The binder in this story covers a patch of PilZ, a type IV pilus assembly protein from Pseudobacteroides, where two strands and their connecting loop lie near a helix and a loop from the start of the chain. Every structure and outcome here is computed rather than measured.

The target sequence: MTDNKKYPSCNVIGNGKLEILSSGKTIPFKLLSMSAAGVLVHMEEDLDTSLQVLIHIVLKSGFFDVRINAEGVTGISSKLDSGFQCEIAFTNLSEDDQNEINELMISSCDLSYV

The starting binder, a 118-residue nanobody: QVKLEESGGGLVQAGGSLRLSCAASGRTFSIFEFGWFRQTPGKERELVAAIDRRGRRTHYADSVKGRFTISRDNAKSTVYLQMNSLKPEDTAVYYCAALNVNSDKLYWGPGTQVTVSS

Predicted starting complex, target first:
């Protein structure tokens, strides 16, 4: 994830897609982990670092599907046995969205305080 | 542990209304999400409505959307299901469920019968 460790994070089950702002290309992903700082995702294709993206996440939390939409920037990508693991840092995330993600991580997984 | 007890069921004519209540006792009410499920004989329970811990988000099955309303009163440790415009196909045993999202543990009440006559 990012070098900022003050946000609670956890492994979650979810799906999403990202849109590369420069090209409009959309890529589906599976969510691996999330915090208010960003996400770690699995994708079937690699991405260059430092791309500006829009991120749309759907995850299950209790009885609900939780939907999160944010701007982000791509980070480190690693090749796996199948597909790629990519870090995406959120940008321009409002305080309300940060608080919602923090609360979701605390309520959905084991508490992880920094 | 949380104990759940439903009330408010009964016999009602089609087009009528009922309000179900689910009283929770034991653990702190505010840590739970709640759902109302219903079940007819020989079928699995289906989620009818759900409400999150703070009452900010709700969910409804398509078959009841616009007719049923879930709410919670944290001060009274009670969850409600307002059922309007009832149809014979709404006939079922209605169960309150509490879900501790952190532990993934699900608790059930004993259920209350709702019968809608045509």
């Amino acid at each position: 994830m990012t070098d900022n460790k003050k946000y609670p994070s956890c492994n979650v089950i979810g799906n999403g897609k990202l849109e590369i702002l420069s090209s409009g290309k959309t890529i589906p992903f599976k969510l691996l982990s999330m915090s208010a700082a960003g996400v770690l995702v699995h994708m079937e294709e690699d991405l260059d670092t430092s791309l500006q993206v829009l991120i749309h996440i759907v995850l299950k939390s209790g009885f609900f599907d939780v939907r999160i939409n944010a701007e982000g920037v791509t980070g480190i990508s690693s090749k796996l046995d199948s597909g790629f693991q990519c870090e995406i840092a959120f940008t321009n995330l409002s305080e309300d969205d940060q608080n919602e993600i923090n609360e979701l991580m605390i309520s959905s997984c084991d508490l992880s305080y920094v | 542990q949380v104990k759940l007890e439903e009330s408010g069921g009964g016999l009602v004519q089609a087009g009528g209304s009922l309000r179900l209540s689910c009283a929770a006792s034991g653990r702190t009410f505010s840590i739970f999400e709640f759902g109302w499920f219903r079940q007819t004989p020989g079928k699995e329970r289906e989620l009818v409505a759900a409400i999150d811990r703070r009452g900010r988000r709700t969910h409804y099955a398509d078959s009841v959307k616009g007719r049923f309303t879930i709410s919670r009163d944290n001060a009274k440790s009670t969850v409600y299901l307002q059922m309007n415009s009832l149809k014979p196909e709404d006939t079922a045993v209605y169960y309150c469920a509490a879900l501790n999202v952190n532990s993934d543990k699900l608790y059930w009440g004993p259920g209350t019968q709702v019968t809608v006559s045509s």

Numbering runs sequentially along each chain, with no antibody scheme. Edits are always to the binder, and each variant is built on and compared with the best design so far. The starting nanobody has no reliable predicted pose.

What does S30T+L99A+V101I do to binding? It improves the prediction, so these edits stay. The nanobody now settles into place, with CDR3's Ala99 against the target's Phe63 and Ile101 against the target's Leu59, Leu104 and Ser108. Thr30, in CDR1, makes no lasting contact. Matching nonpolar surfaces plausibly helps, though no one edit can take the credit.

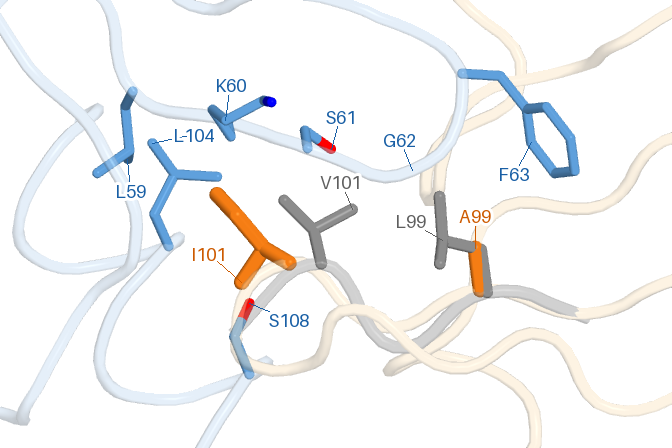
V101I and L99A near the target's Leu59, Phe63 and Leu104, with old side chains gray, new ones orange and target residues blue. Dashes in these pictures mark polar contacts in a single prediction; a bond that most other predictions lack is treated as absent in the text.

Where does F29K+E33Q+F34H+T58K rank? Above the best design so far in predicted binding, and it carries forward. In CDR1, Glu33 bonded to the target's Ser61 and the backbone of Phe63, while Gln33 hydrogen-bonds to the backbones of both Phe63 and Phe64. An amide can donate as well as accept hydrogen bonds, which may suit this loop. Lys29 adds a backbone hydrogen bond to the target's Ser107, while His34 and Lys58 stay marginal.

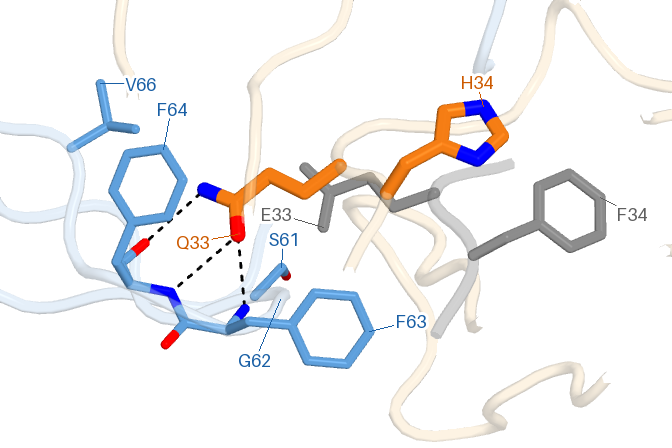
E33Q and F34H beside the target's loop from Ser61 to Phe64.

Does N102D+S103M compromise binding? Yes, the prediction is worse, and the edits are dropped. In CDR3, Asn102 rested on the target's Cys10, but Asp102 only grazes its Ile13 and Ser61. Met103 gains packing on the target's Ser61 and Gly62, while the binder's Ile101 loses Val12. The new packing apparently fails to cover those losses.

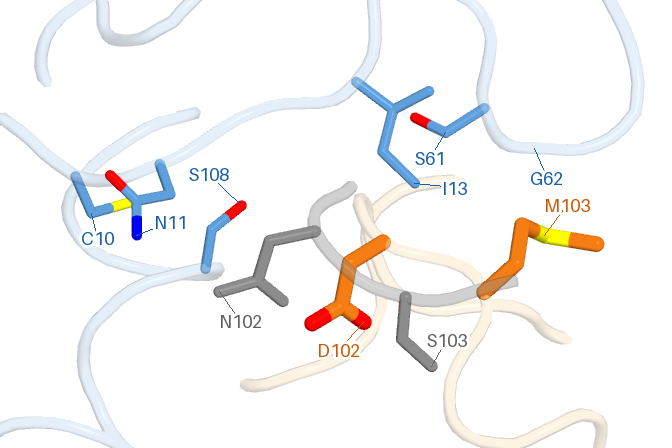
N102D and S103M with the target's Cys10, Ile13, Ser61 and Gly62.

How does T30A+H34F+A50Y alter the interaction? It is predicted to be greatly diminished, with no dependable pose, so we leave this variant behind. The binder's Thr30 and His34 barely reached the target, but Ala50, in CDR2, sat against its Phe63 and Phe64. A tyrosine may crowd the space those rings occupy.

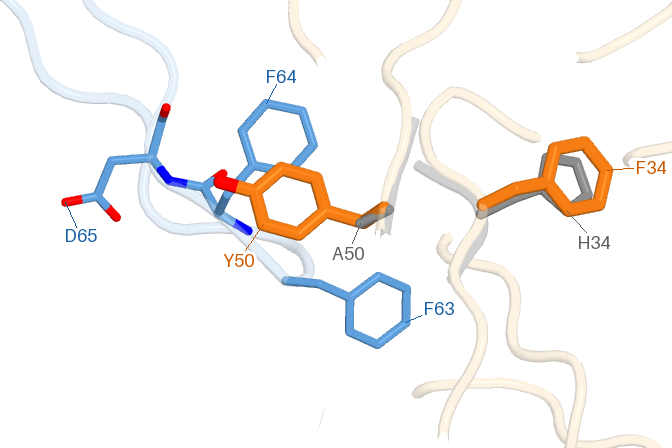
A50Y and H34F superimposed near the target's Phe63, Phe64 and Asp65.

Might R53T+R57V bind more poorly? Yes, much poorer binding is expected, and the pair is discarded. In CDR2, Arg53 formed a salt bridge with the target's Glu103, while Arg57 paired with its Asp97 and Glu100 and packed on Phe64 and Val66. Thr53 only brushes the target's Ser107, and Val57 holds nothing. The likely trouble is giving up these contacts with so little in return.

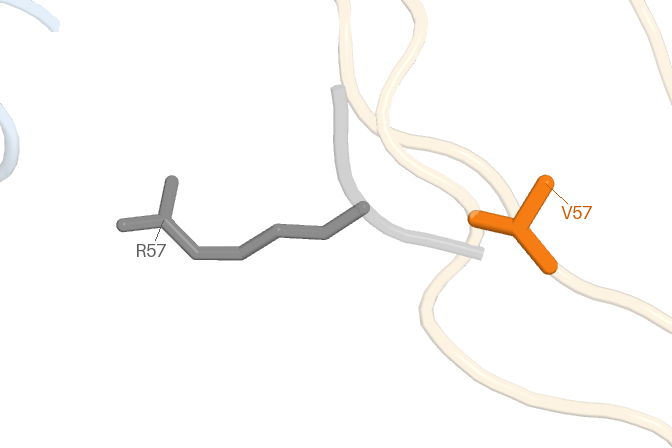
R57V in superimposed designs, with no target residue near enough to draw.

Would F32N+A50W make binding stronger? No, it is predicted to weaken sharply, with no convincing pose, and is set aside. CDR1's Phe32 lay across the target's Leu59, Ser61, Val66 and Leu104, a mostly greasy patch that a small polar asparagine would cover poorly. Trp50 again puts bulk beside the target's two phenylalanines. Either could be responsible.

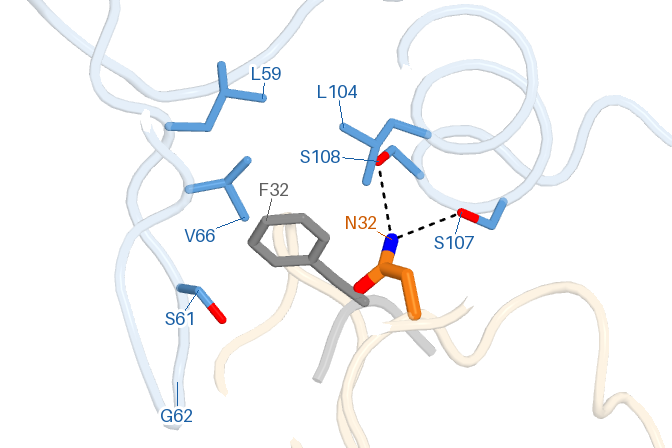
F32N among the target's Leu59, Ser61, Val66 and Leu104.

What is the outcome of A50Q+D52Q+R56P+I101T? Predicted binding is badly impaired, the pose becomes uncertain, and nothing is kept. Gln52 removes a negative charge near the target's Glu100, which sounds helpful, but Pro56 cannot make Arg56's salt bridge to that glutamate. The binder also enlarges Ala50 and gives up Ile101, which touched the target's Val12 and made a backbone hydrogen bond to Ser61. The effects cannot be separated.

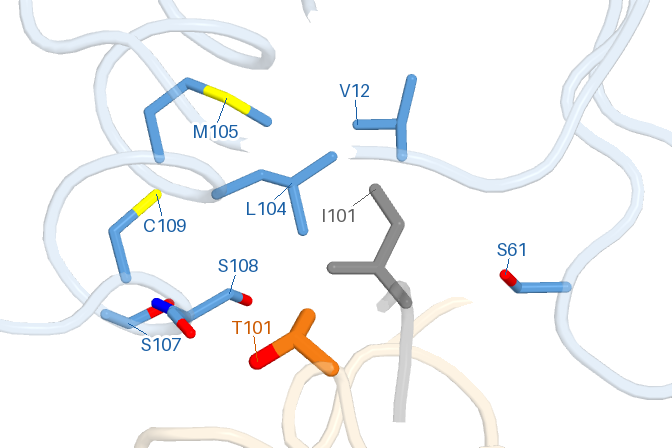
I101T superimposed near the target's Val12, Ser61 and Leu104.

How should R53W+R57S be ranked? Far higher in predicted binding, making it the best design so far. Trp53 trades the salt bridge to the target's Glu103 for packing on its Leu59, Glu100, Ile101 and Leu104, plus a hydrogen bond to Glu100's backbone. Ser57 loses the arginine's salt bridges but still touches the target's Phe64, and the binder's Lys29 picks up Glu103.

R53T+R57V removed the same two arginines, so what replaces them matters. Tryptophan's broad ring, wedged between strand and helix, is the likeliest explanation.

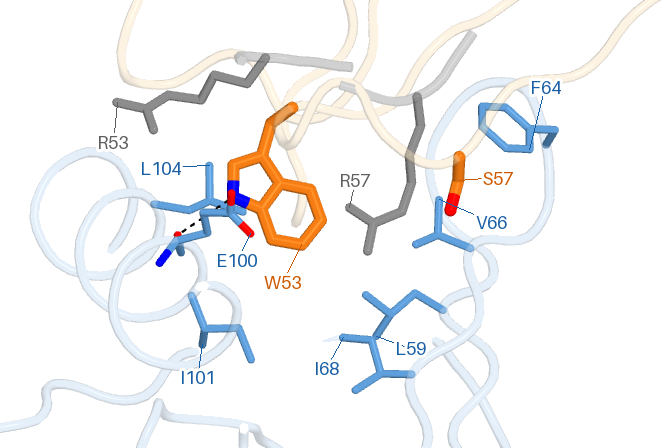
R53W and R57S with the target's Leu59, Phe64, Glu100, Ile101 and Leu104.

Does R27K+W53R+S57P+L106I hurt binding? Yes, severely in the prediction, so it goes no further. The pose shifts, and the restored Arg53 barely reaches the target's Glu103 and Ser107. Lys27 and Pro57 have no stable contacts, while Ile106 keeps the leucine's hold on the target's Phe63. Losing the tryptophan's packing is the leading suspect.

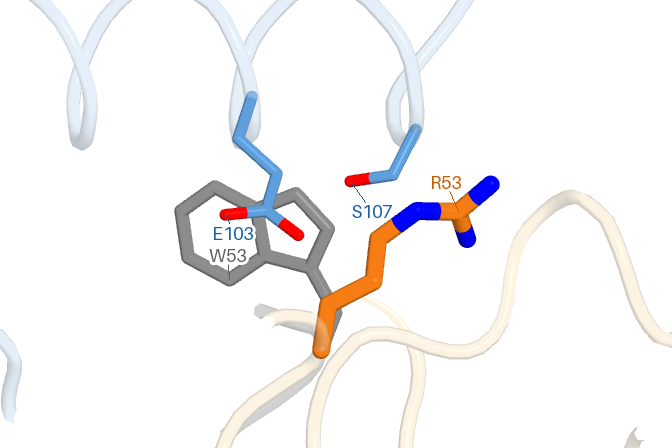
W53R in superimposed designs, near the target's Glu103 and Ser107.

What does R27Y+D52S+N100K do to the interaction? It weakens greatly in the model, and the variant is dropped. The binder's Asp52 packed on the target's Val66, whereas Ser52 only skims Phe64. Lys100 gains a backbone hydrogen bond to the target's Ser61, and Tyr27 loses the arginine's faint touch on Ser107. Indirect losses may matter: the binder's Gln33 lets go of Ser61's backbone, and Trp53 of the target's Ile101.

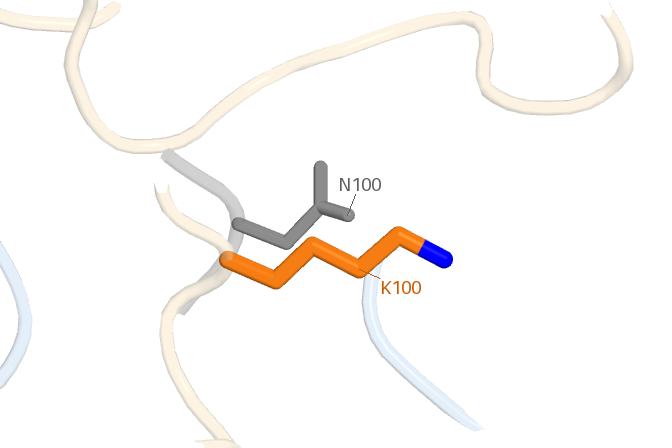
N100K, with no target residue close enough to be shown.

Should we expect S57L+H59W+I101H+N102W to bind less well? Yes, predicted binding falls steeply, and we pass on it. Leu57 adds the target's Val66, and Trp59 stays on Phe64. His101 swaps the target's Val12 for Leu104, Met105 and a backbone bond with Ile13, while Trp102 gains Asn11 and Ser108. These gains don't explain the result, though the binder's Gln33, Trp53 and Arg56 each lose a contact.

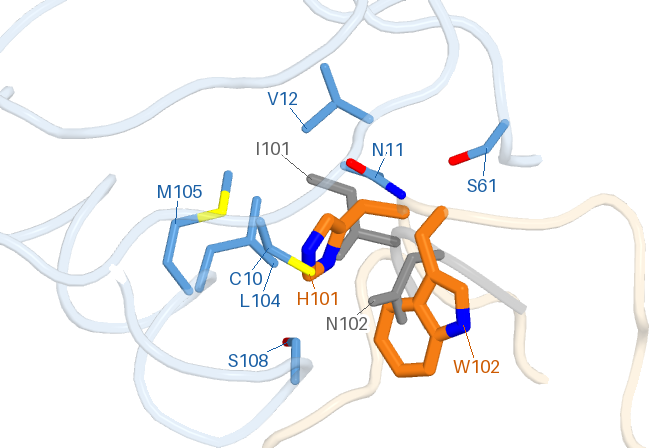
I101H and N102W near the target's Asn11, Val12, Leu104, Met105 and Ser108.

If the binder carried I31T+R54Q, would it hold on more tightly? No, it is expected to bind far more weakly, so neither edit stays. Thr31 packs on the target's Leu104 and Ser107, where isoleucine barely reached, but Gln54 largely loses the arginine's contact with Glu100. Removing a positive charge beside an acidic helix may cost something, as may the binder's Phe32 slipping off the target's Leu59.

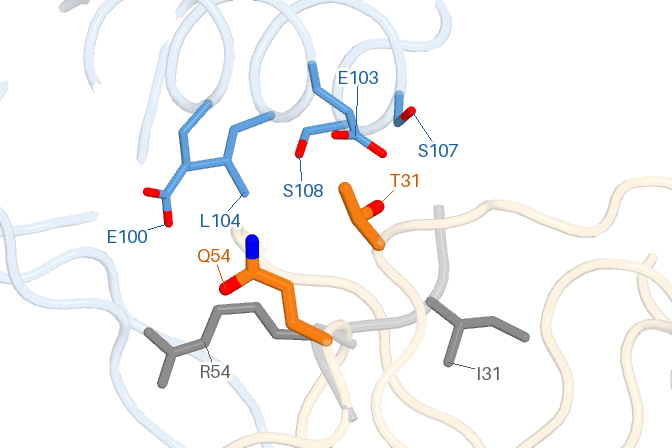
R54Q and I31T in superimposed designs, along the target's helix from Glu100 to Ser108.

How does R54K+A99L fare? Predicted binding is heavily impaired, and the pair is rejected. Lys54 keeps the target's Glu100 and adds a salt bridge to Asp97, and Leu99 touches its Gly62 as well as Phe63. Yet the binder's Gln33 and Trp53 each lose a hydrogen bond to the target's backbone. Perhaps leucine, also present in the starting design, props the surfaces apart.

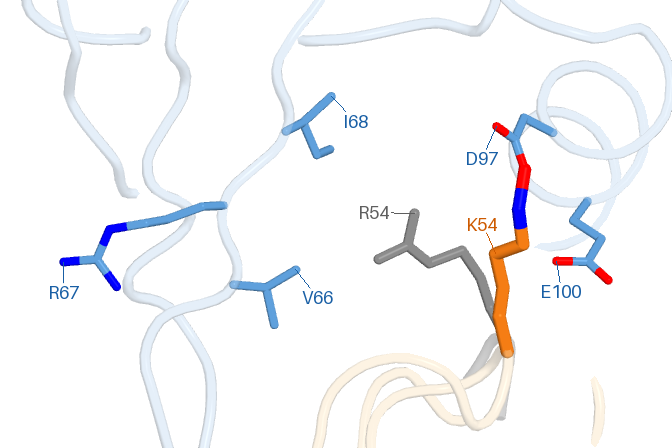
R54K near the target's Arg67, Asp97 and Glu100.

Where does R56K+N100F stand? Ahead in predicted binding, so it becomes the best design so far. Lys56 preserves the salt bridges to the target's Asp97 and Glu100, and Phe100, like the asparagine, hardly touches Ser61. Elsewhere, the binder's Arg54 gains a hydrogen bond to the backbone of the target's Arg67, while Lys29 trades Glu103 for Ser107. The contacts offer no clear reason for the gain.

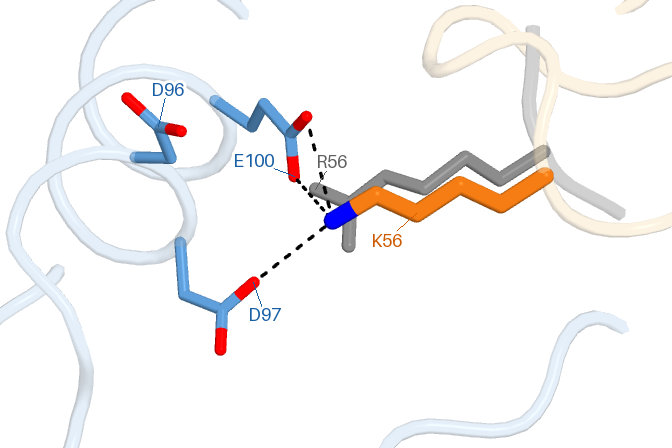
R56K facing the target's Asp96, Asp97 and Glu100.

Is binding compromised by K29T+A98V? Yes, the prediction is worse, and the edits are not kept. Lys29 packed on the target's Ser107, and Thr29 adds a hydrogen bond to its backbone and packing on Ser108. Val98, like the alanine, scarcely meets the target's Phe63. The cost may lie with the binder's Asn102, which loses backbone-mediated hydrogen bonds to the target's Ile13 and Ser61.

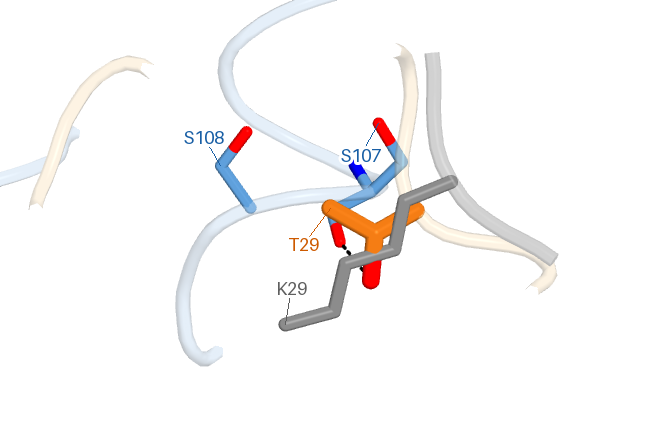
K29T beside the target's Ser107 and Ser108.

How does Q33L+A50Y+S103Y change the interaction? It is much diminished in the prediction, the pose moves, and the variant is discarded. Leu33 packs on the target's Phe64 and Val66, but its side chain cannot replace glutamine's hydrogen bonds to the loop backbone. Tyr50 bonds to the backbone of the target's Asp65 but loses Phe63, as does the framework's Leu47. Position 103 remains peripheral. The target's loop seems to be unseated.

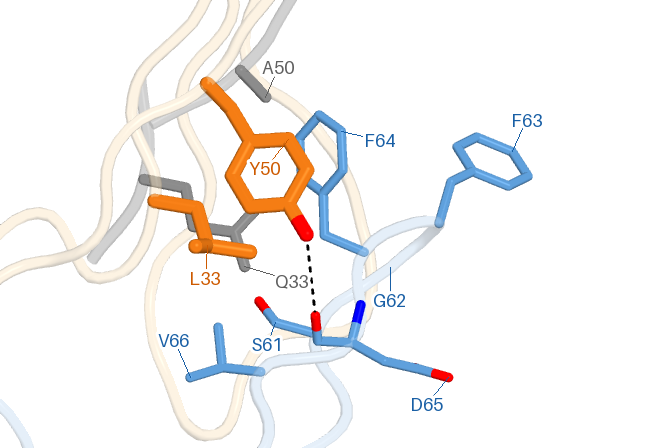
Q33L and A50Y along the target's Ser61 to Val66.

Might F32I+Q33F+H34M+N102W bind more poorly? Yes, far poorer binding is expected, with no trustworthy pose, and it is dropped. Although His34 was marginal, the binder loses Phe32's broad ring, Gln33's bonds to the target's loop and Asn102's bonds to the backbones of the target's Asn11 and Ile13. Nonpolar replacements probably leave those backbone groups without partners.

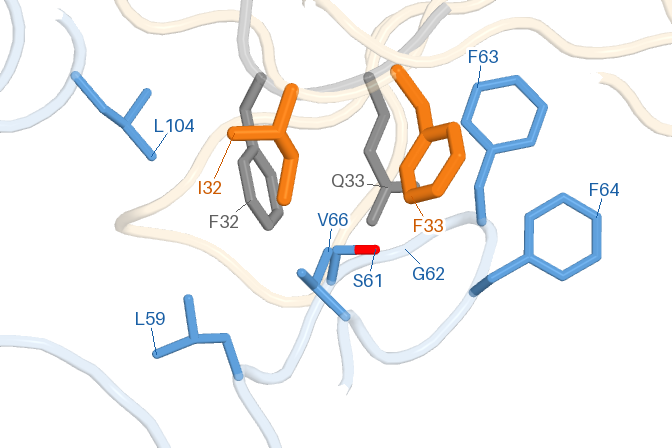
Q33F and F32I with the target's Leu59, Ser61 to Phe64, Val66 and Leu104.

The best design overall is the one completed by R56K+N100F. It carries S30T+L99A+V101I, F29K+E33Q+F34H+T58K and R53W+R57S as well, and is predicted to bind far better than the start, with a confident interface.

Its sequence: QVKLEESGGGLVQAGGSLRLSCAASGRTKTIFQHGWFRQTPGKERELVAAIDWRGKSKHYADSVKGRFTISRDNAKSTVYLQMNSLKPEDTAVYYCAAAFINSDKLYWGPGTQVTVSS

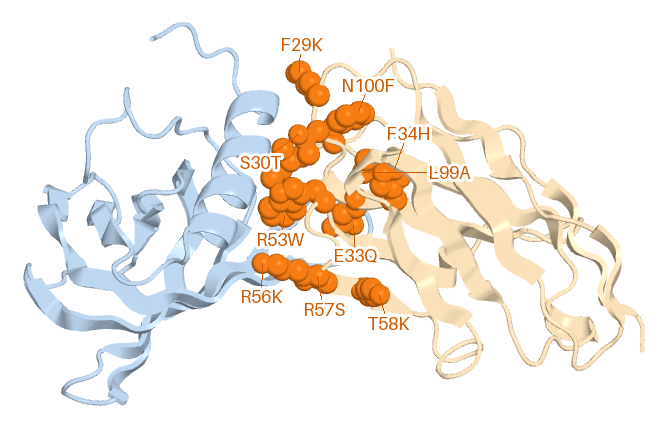
The final complex, with the target pale blue, the binder pale orange and side chains that differ from the start as orange spheres.

What does this target want? Since the edits came in groups, each preference is an inference. The predictions favor a pocket for the target's Phe63, lined by the binder's Phe37, Leu47, Ala50, Ala97, Ala99 and Leu106, with Ser57 and His59 against neighbouring Phe64. They favor aromatic rings at binder positions 32 and 53 over the target's Leu59 and Leu104, with isoleucine at 101 alongside. Amides at 33 and 102 supply hydrogen bonds to the target's loop backbones, while Arg54 and a positive charge at 56 face the acidic helix.

The predictions argue against enlarging the binder's Ala50 or Ala99, removing either ring, or replacing the amides with hydrophobic side chains. They also warn against chasing a new contact that loosens those already in place.